The target was a SWIM-type domain-containing protein from the archaeal family Sulfolobaceae, and the sequence used may represent just one of its domains. The site was a largely helical, acidic surface bordered by loops, and the binder was a nanobody (VHH) of 125 residues. All structures and binding outcomes described here came from computation, not from experiment.

Target sequence: MKRGWLFDFGKNIREEIDDGRASRGREYVRNGAVRKIEINPGKIAAQVSGTKLYDVNIYGNTLSEEDKRKVINIINKKGYLSSLLSYKFPTSIIDDLDEEGIELIPRNLSYECTCPDYQRPCKHIYAVYLTAYDIISNNPLLLFKFLGINKEELIYEKGQKIMQEISVKDFQRKYEFPSIKFVNAKPWNKFGNDKEVVKHMYMLIMKTAERKIDELK

Starting nanobody: QVQLQESGGGLVQPGGSLRLSCAASGFTDSLRVMGWFRQAPGKEREFVAASYLLSGRTNYADSVKGRFTISTDNAKNTVYLQMNSLNSGDTAVYYCAAAEGGRGRFLNPSAYEYWGQGTQVTVSS

Predicted structure:
Amino acid sequence: MKRGWLFDFGKNIREEIDDGRASRGREYVRNGAVRKIEINPGKIAAQVSGTKLYDVNIYGNTLSEEDKRKVINIINKKGYLSSLLSYKFPTSIIDDLDEEGIELIPRNLSYECTCPDYQRPCKHIYAVYLTAYDIISNNPLLLFKFLGINKEELIYEKGQKIMQEISVKDFQRKYEFPSIKFVNAKPWNKFGNDKEVVKHMYMLIMKTAERKIDELK
Amino acid sequence: QVQLQESGGGLVQPGGSLRLSCAASGFTDSLRVMGWFRQAPGKEREFVAASYLLSGRTNYADSVKGRFTISTDNAKNTVYLQMNSLNSGDTAVYYCAAAEGGRGRFLNPSAYEYWGQGTQVTVSS
């Protein structure tokens, strides 16, 4: 396992598993046996093809509403959002959240599997763990989702501030109000290095406009 | 599971310099912060400096800023404290500490799971 920003994620599973089961778990991953993996708040669920199809769940705690607000505030105040939306993890975020007493990278995860092996973690749990680890390392926003923060919450706060600024100026330019234009527009770079934020905000605006049109039908 | 060993303490005259070392051994892979605290007789243990191992950030107590420099040698799992322009207020037992993170602010001793036995620094004329 490569040492990186996610190294401590679920490390209890790596430490608890015996070498034989770990080797078989890696073989399951290589053979594509982990299927239908889903990462949701507090839960990673997957199916593993063995003798039968086994259900595996891996659990962690979600953040309290207070801690969630602190994380969102730090990400926005420190300018981490654009990096996260570009699938890059700024490691200083861990230090900032440790200072608030928030364990961003959960070390201890619980787990279950429907297989008959009475010892846990079994090879199926380990295969799902390795698959989840790889997926999250390549898309850091899934870690925040697992902790209970969806990307819309991160984008919405920043996007509302950007929308407030645009709305004032665009109101004075009435003719160029942005319904159809946003469907085909390139990300707007008026906000400096926040173009990934602007791109996602643009898509959220278009989704909202479509929903409101549907509601009028 | 992690052991910390300090060295480099001693007696020095005012205005002098000392360099403290702290070597970490054992299962060091999950350490997030290494730092220094000090305790003068009859006083509480106080924060001196910390090095954030992932980001390379450093943090210093106001009383030592500009005089003390914390650095690390990751290949040797060792943290150093270069202490310059020492005065009598710096006389204390200096403790190395290490933390895995997630236990609160690193200014507080309670955030650190592992501690050395301490090394005496005495500044006297």

Residues are numbered sequentially along each chain, not by an antibody scheme. The site centred on the target's helical stretch from T91 to E99, where hydrophobic I94 lay among the acidic D95, D96, D98 and E99. Target R3, F7, D8 and K11 formed a neighbouring patch, and R107 lay in an adjoining loop. In the starting model, the nanobody's CDR1 reached the patch near the target's N-terminus, CDR2 lay along the acidic helix, and CDR3 met the end of that helix and the loop beyond. Each variant was compared with the working design, the best found up to that point, which was initially the starting nanobody.

## S30N

The edit S30N, in CDR1, was expected to reduce affinity. The serine had formed hydrogen bonds with target D8 and K11, whereas the variant could not be placed reliably on the target. Asparagine can also donate and accept hydrogen bonds, but it is bulkier and holds its polar atoms farther from the backbone, so it may have fitted this spot less well.

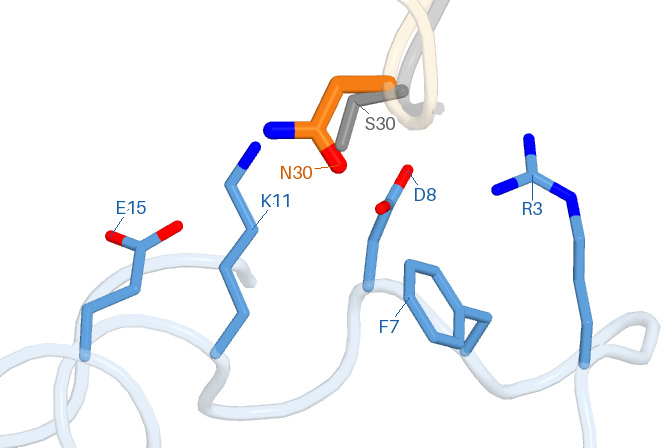
S30N laid onto the working design's pose near target D8 and K11, with the old side chain in gray, the new one in orange and target residues in blue. These views use one predicted model apiece and draw its polar contacts as dashes; some don't hold up in repeat predictions, and the text doesn't count them.

## Y52F

With Y52F, in CDR2, predicted binding was weaker. The tyrosine had rested against target D95 and hydrogen-bonded to E99, and no dependable pose emerged with phenylalanine. Because the edit removed only the hydroxyl, the result suggested that this position needed a polar group to engage the nearby carboxylates.

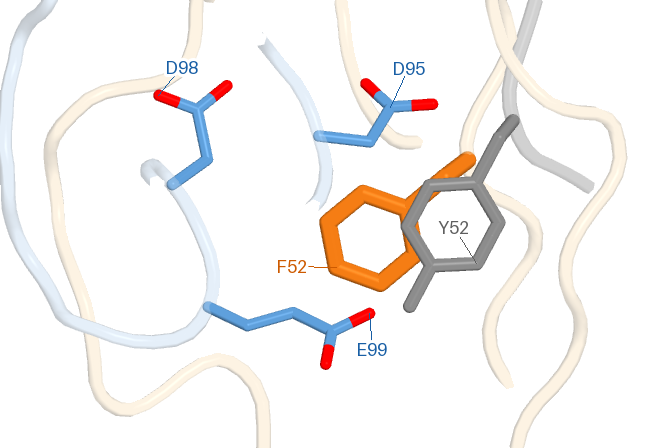
Y52F beside target D95, D98 and E99.

## R32K

R32K, in CDR1, was computed to be strongly unfavorable. The arginine had formed salt bridges with target D8 and D98 and lain against I94, despite the like charge of target R107 nearby. With lysine, the binding mode became uncertain. Positive charge alone was evidently insufficient, perhaps because the longer reach and broad guanidinium group of arginine were needed to span acidic residues from separate parts of the target chain.

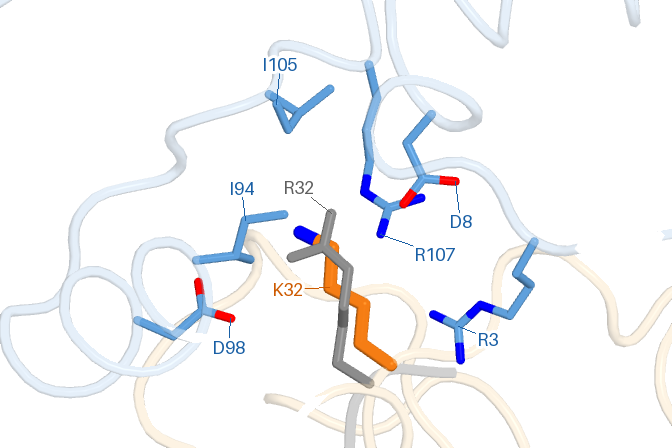
R32K among target D8, I94, D98 and R107.

## G101N

Introducing G101N into CDR3 made predicted binding much weaker. The glycine had only grazed target D98 and R107, and the variant had no well-defined position on the target. Lost contacts could hardly explain so large an effect. More plausibly, the loop had no room for a side chain here, or relied on the backbone freedom of glycine.

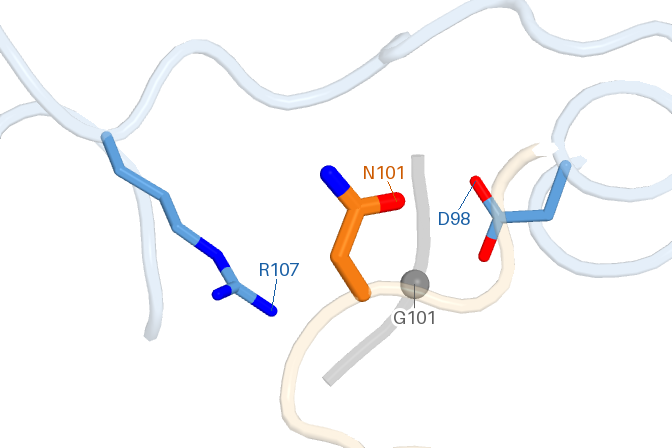
G101N near target D98 and R107.

## S30P

S30P was expected to reduce affinity greatly. In place of the serine's hydrogen bonds to target D8 and K11, no interface could be modelled with confidence. Proline has neither a hydroxyl nor a backbone NH, and its ring restricts the main chain, so it may have distorted CDR1 as well as removing a polar group.

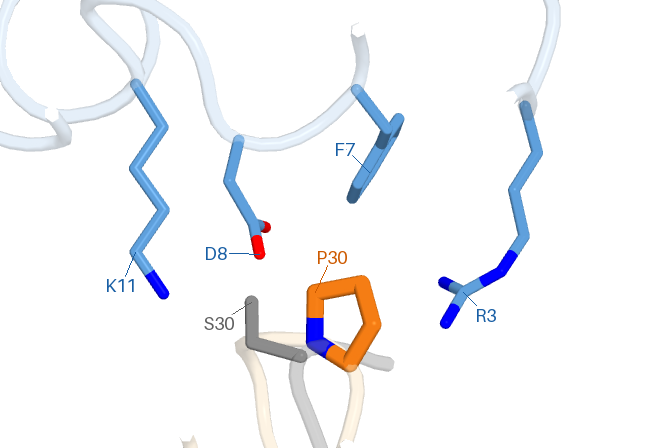
S30P laid onto the working design's pose, with target R3, F7, D8 and K11.

## L54Q

The CDR2 edit L54Q was computed to be unfavorable. The leucine had packed against target I94, while the glutamine variant settled into no reliable pose. I94 offered a small hydrophobic foothold on an otherwise highly charged helix, and a polar amide was probably a poorer cover for it than a branched hydrocarbon.

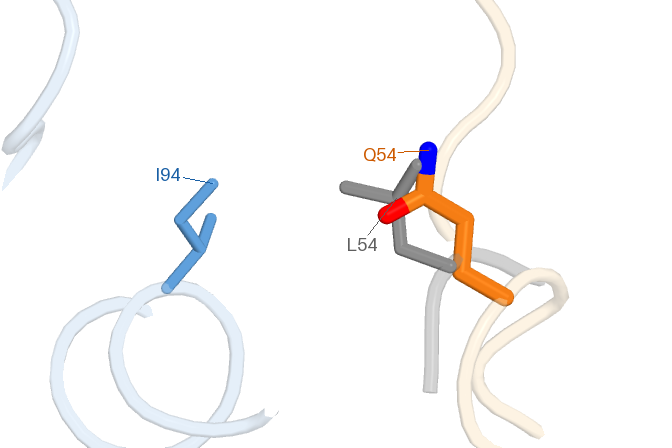
L54Q next to target I94.

## G102S/G104N

For the paired CDR3 edits G102S/G104N, predicted binding was far weaker. The backbone of G102 had hydrogen-bonded to target D98, and G104 had lightly brushed target D98, E99 and G101. The variant's placement was unresolved. Added side chains may have kept the loop's main chain from approaching the end of the helix, although the effect could not be assigned to either edit alone.

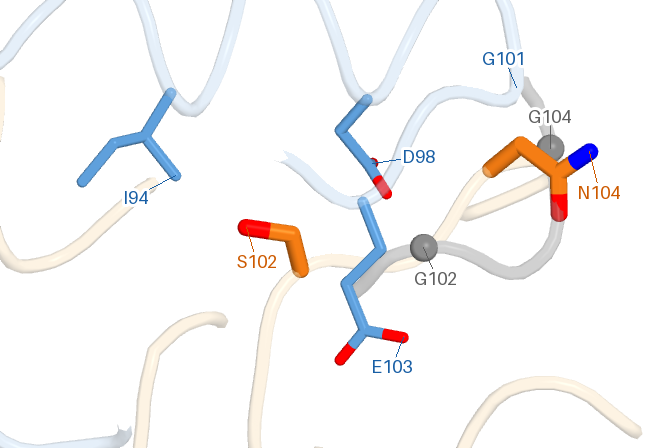
G102S and G104N near target D98, G101 and E103.

## R57F

R57F, in CDR2, was computed to be highly unfavorable. The arginine had formed a salt bridge with target D96, and no convincing complex was obtained without it. The edit exchanged a flexible cation for a rigid, nonpolar ring, which would have offered little to an acidic face of the helix.

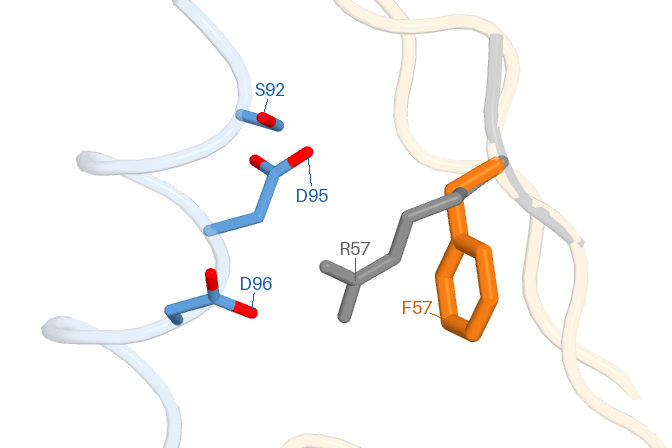
R57F laid onto the working design's pose, facing target S92, D95 and D96.

## E100S

E100S, in the nanobody's CDR3, was expected to enhance affinity. The glutamate had hydrogen-bonded to target R107 through the backbone, whereas the serine made only marginal contact with that residue. The gains appeared elsewhere: nanobody G104 formed a main-chain hydrogen bond with the backbone of target D98, and nanobody R105 gained a salt bridge with the target's own E100. Nanobody R32 also no longer lay close to the like charge of R107.

Removing a negative charge near an acidic surface may have helped, and the smaller residue may have let CDR3 settle differently. E100S was carried into the working design.

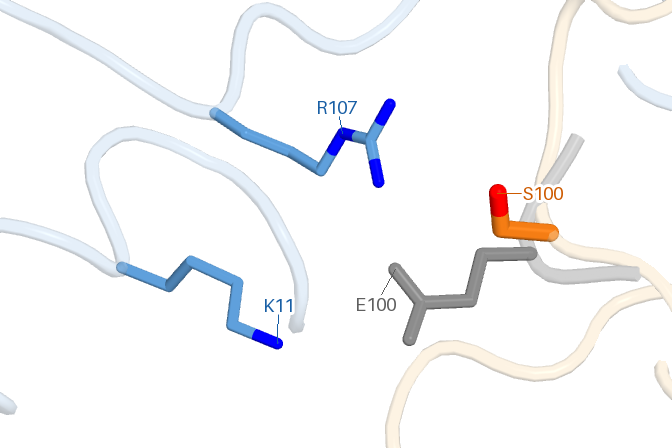
E100S with target K11 and R107.

## G104T

With G104T, predicted binding became much weaker. The glycine now shared a backbone hydrogen bond with target D98, but the threonine variant could not be positioned with any certainty. Such a bond requires the two main chains to approach closely, and a β-branched side chain could have obstructed that approach or disfavored the loop's conformation. This variant showed that changing position 104 was costly even with G102 intact.

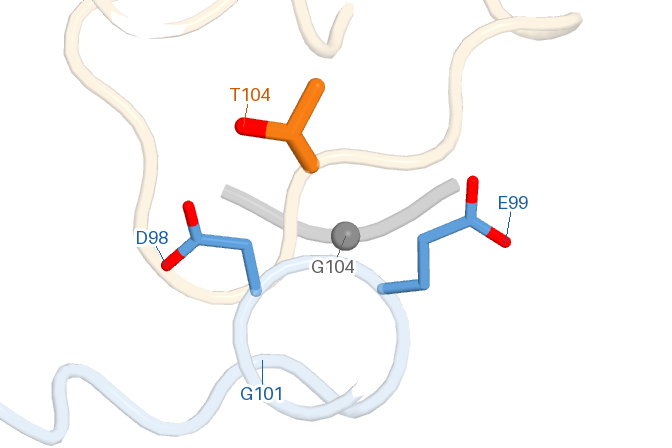
G104T laid onto the working design's pose, near target D98, E99 and G101.

## S30H/R57T

Together, S30H/R57T were expected to reduce affinity sharply. S30 had hydrogen-bonded to target D8 and K11, and R57 had paired with D96. The variant yielded no trustworthy binding mode. Histidine may have been too large for position 30, and threonine lacked the charge and length of arginine. Both readings agreed with the earlier single edits, but their contributions could not be separated.

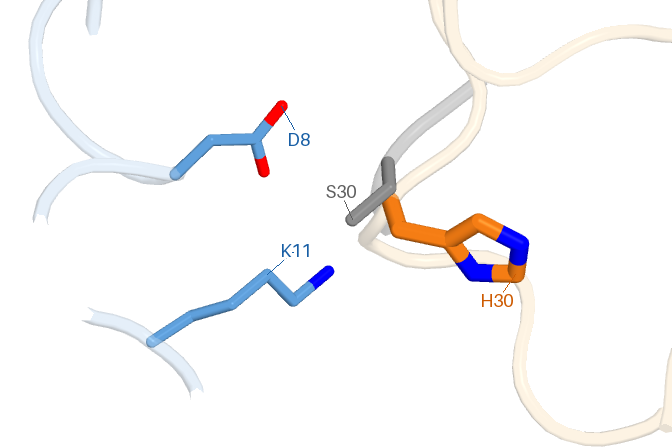
S30H beside target D8 and K11.

## G101L/G102D

The combination G101L/G102D was computed to be very unfavorable. G101 had lain at the fringe of target D98 and R107, and G102 had bonded to D98 through its backbone. After the edits, the nanobody had no clear placement. Leucine added bulk where asparagine had already fared poorly, and aspartate would have brought a negative charge close to D98. Either could have displaced the loop.

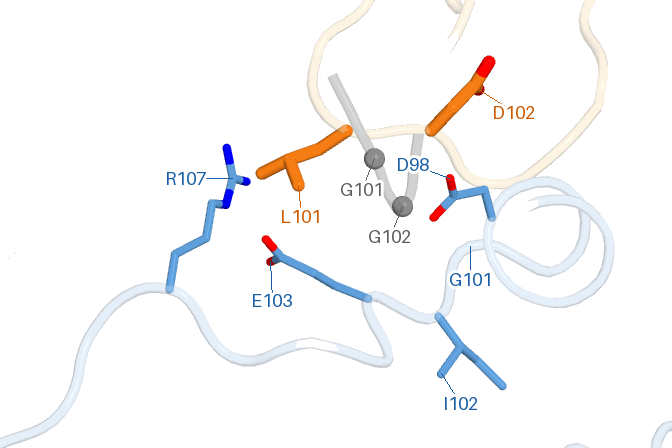
G101L and G102D laid onto the working design's pose, near target D98, E103 and R107.

## R105W

R105W, in CDR3, gave weaker predicted binding. The arginine had formed salt bridges with target E99 and E100. Tryptophan instead lay against E99 and made a backbone-to-backbone hydrogen bond with it. Nanobody Y52 gained packing against E99 and R57 gained a salt bridge to it, while nanobody F106 lost its contact with target D98.

The interface was therefore rearranged but still well defined. The new contacts apparently did not offset the lost ones, and the large indole may have been an awkward neighbour for this charged surface.

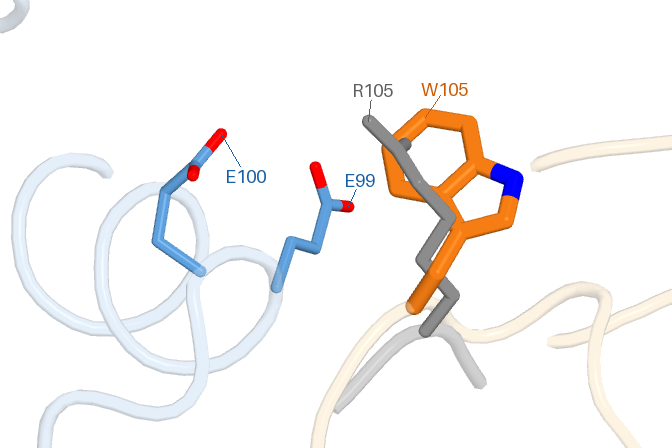
R105W beside target E99 and E100.

## L31I/Y52L

When L31I/Y52L were introduced, predicted binding was far weaker. L31, in CDR1, had made no persistent contact with the target, while Y52 had engaged D95 and E99. The modelled complex was no longer reliable. Like phenylalanine, leucine at position 52 could not hydrogen-bond to E99, which offered a likely explanation, although L31I might also have altered the shape of CDR1.

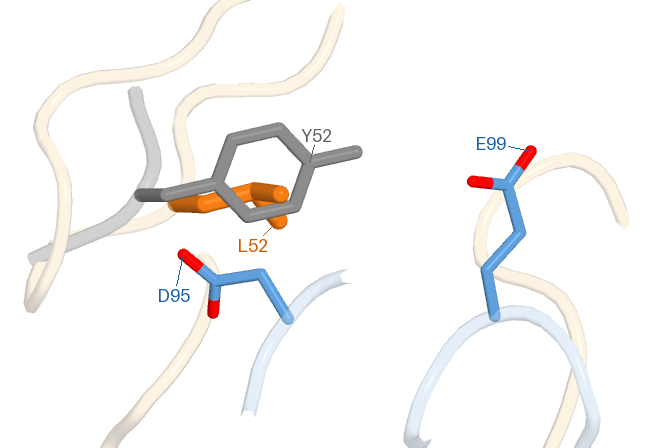
Y52L near target D95 and E99.

## S55T/R105H

S55T/R105H, in CDR2 and CDR3 respectively, were computed to be favorable. S55 had touched target S92 and hydrogen-bonded to D95. Threonine kept that bond and packed against T91 and D95 instead, consistent with its extra methyl group adding contact along the helix. H105 exchanged the arginine's salt bridges to target E99 and E100 for a bond between its backbone and that of E99, and nanobody R57 gained a salt bridge with E99. In CDR1, D29 lost contact with target F7, and S30 lost its hydrogen bonds to D8 and K11.

The new bonds to E99 had also appeared with R105W, so they could not by themselves explain the improvement, and neither edit was tested alone. The result did imply that the salt bridges of R105 and the hydrogen bonds of S30 were dispensable in this setting. Both edits joined E100S in the working design.

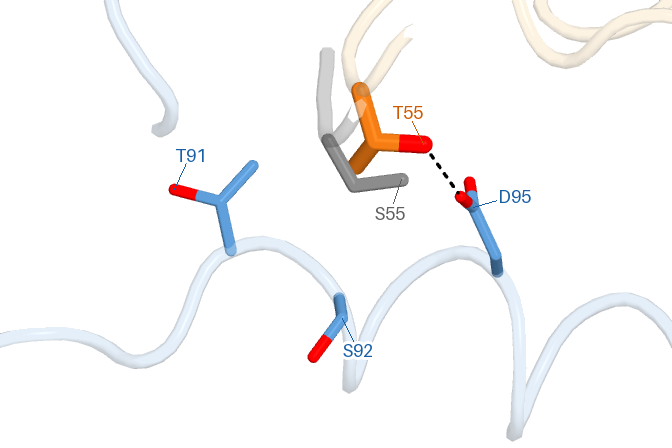
S55T against target T91, S92 and D95.

## Y52K

Y52K was expected to enhance affinity. The tyrosine had packed against target D95 and hydrogen-bonded to E99, whereas lysine lay along both residues and formed a salt bridge with E99. Nanobody S30 recovered its hydrogen bond to target K11, and L54 picked up packing against I94.

Taken with the phenylalanine and leucine variants, this suggested that position 52 depended on a polar tip able to reach E99, with no need for an aromatic ring. Lysine supplied a complementary charge while its aliphatic chain preserved the packing. Y52K was retained in the working design.

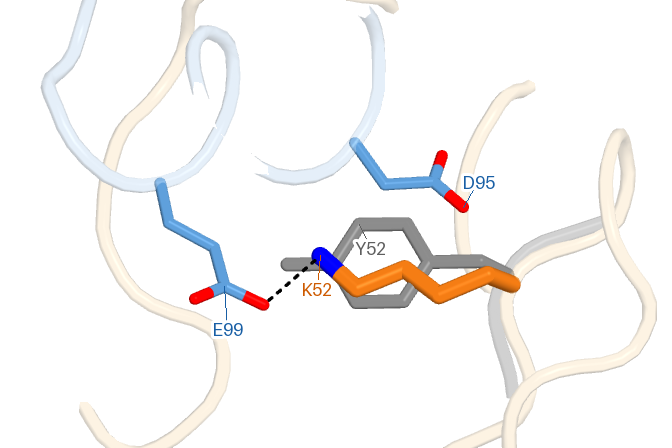
Y52K beside target D95 and E99.

## D29E/G104E

With D29E/G104E, in CDR1 and CDR3, predicted binding was much weaker. D29 had hydrogen-bonded to target R3 through the backbone, and G104 had bonded to the main chain of target D98. No credible pose was found for the variant. Glutamate at position 104 added both bulk and negative charge beside the acidic end of the helix, making it the more likely cause in light of G104T. The effect of D29E alone remained unknown.

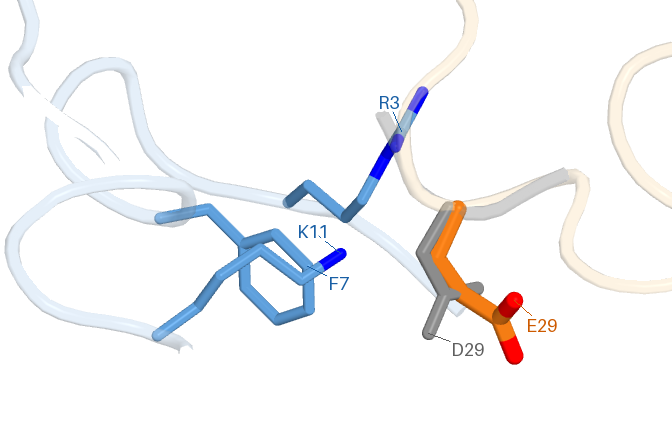
D29E laid onto the working design's pose, near target R3, F7 and K11.

## The resulting design and the target's preferences

The best design carried Y52K/S55T/E100S/R105H. Its predicted binding was much stronger than that of the starting nanobody, and its interface was modelled with confidence, although nanobody R103 lay near the like charge of target R107.

Final nanobody: QVQLQESGGGLVQPGGSLRLSCAASGFTDSLRVMGWFRQAPGKEREFVAASKLLTGRTNYADSVKGRFTISTDNAKNTVYLQMNSLNSGDTAVYYCAAASGGRGHFLNPSAYEYWGQGTQVTVSS

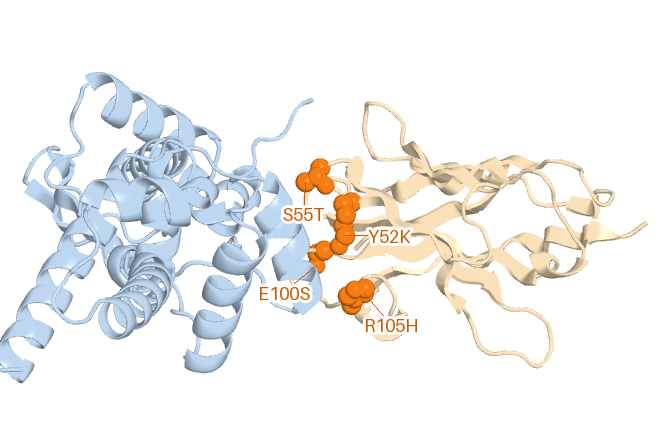
The final complex, with the target in pale blue, the nanobody in pale orange and the side chains that differ from the start as orange spheres.

Overall, the predictions favored long, positively charged side chains directed at the target's acidic residues. Arginine at nanobody position 32 linked D8 and D98, arginine at 57 reached D96 and E99, and lysine at 52 paired with E99. Beside these, they favored hydrophobic leucine at 54 over target T91 and I94, a small hydroxyl-bearing residue at 55 for D95, and serine at 30 near K11. In CDR3 they favored serine over glutamate at 100 and glycine at 101, 102 and 104, probably because the loop bound target D98 through its backbone. Histidine at 105, accepted together with T55, extended that backbone contact to E99, against which F106 also packed.

The changes to avoid, on these predictions, were side chains at the CDR3 glycines, larger or rigid residues at 30, lysine at 32, nonpolar replacements at 52 or 57, a polar amide at 54 and tryptophan at 105. Added negative charge near the acidic helix also appeared unpromising, though it was tested only alongside other edits.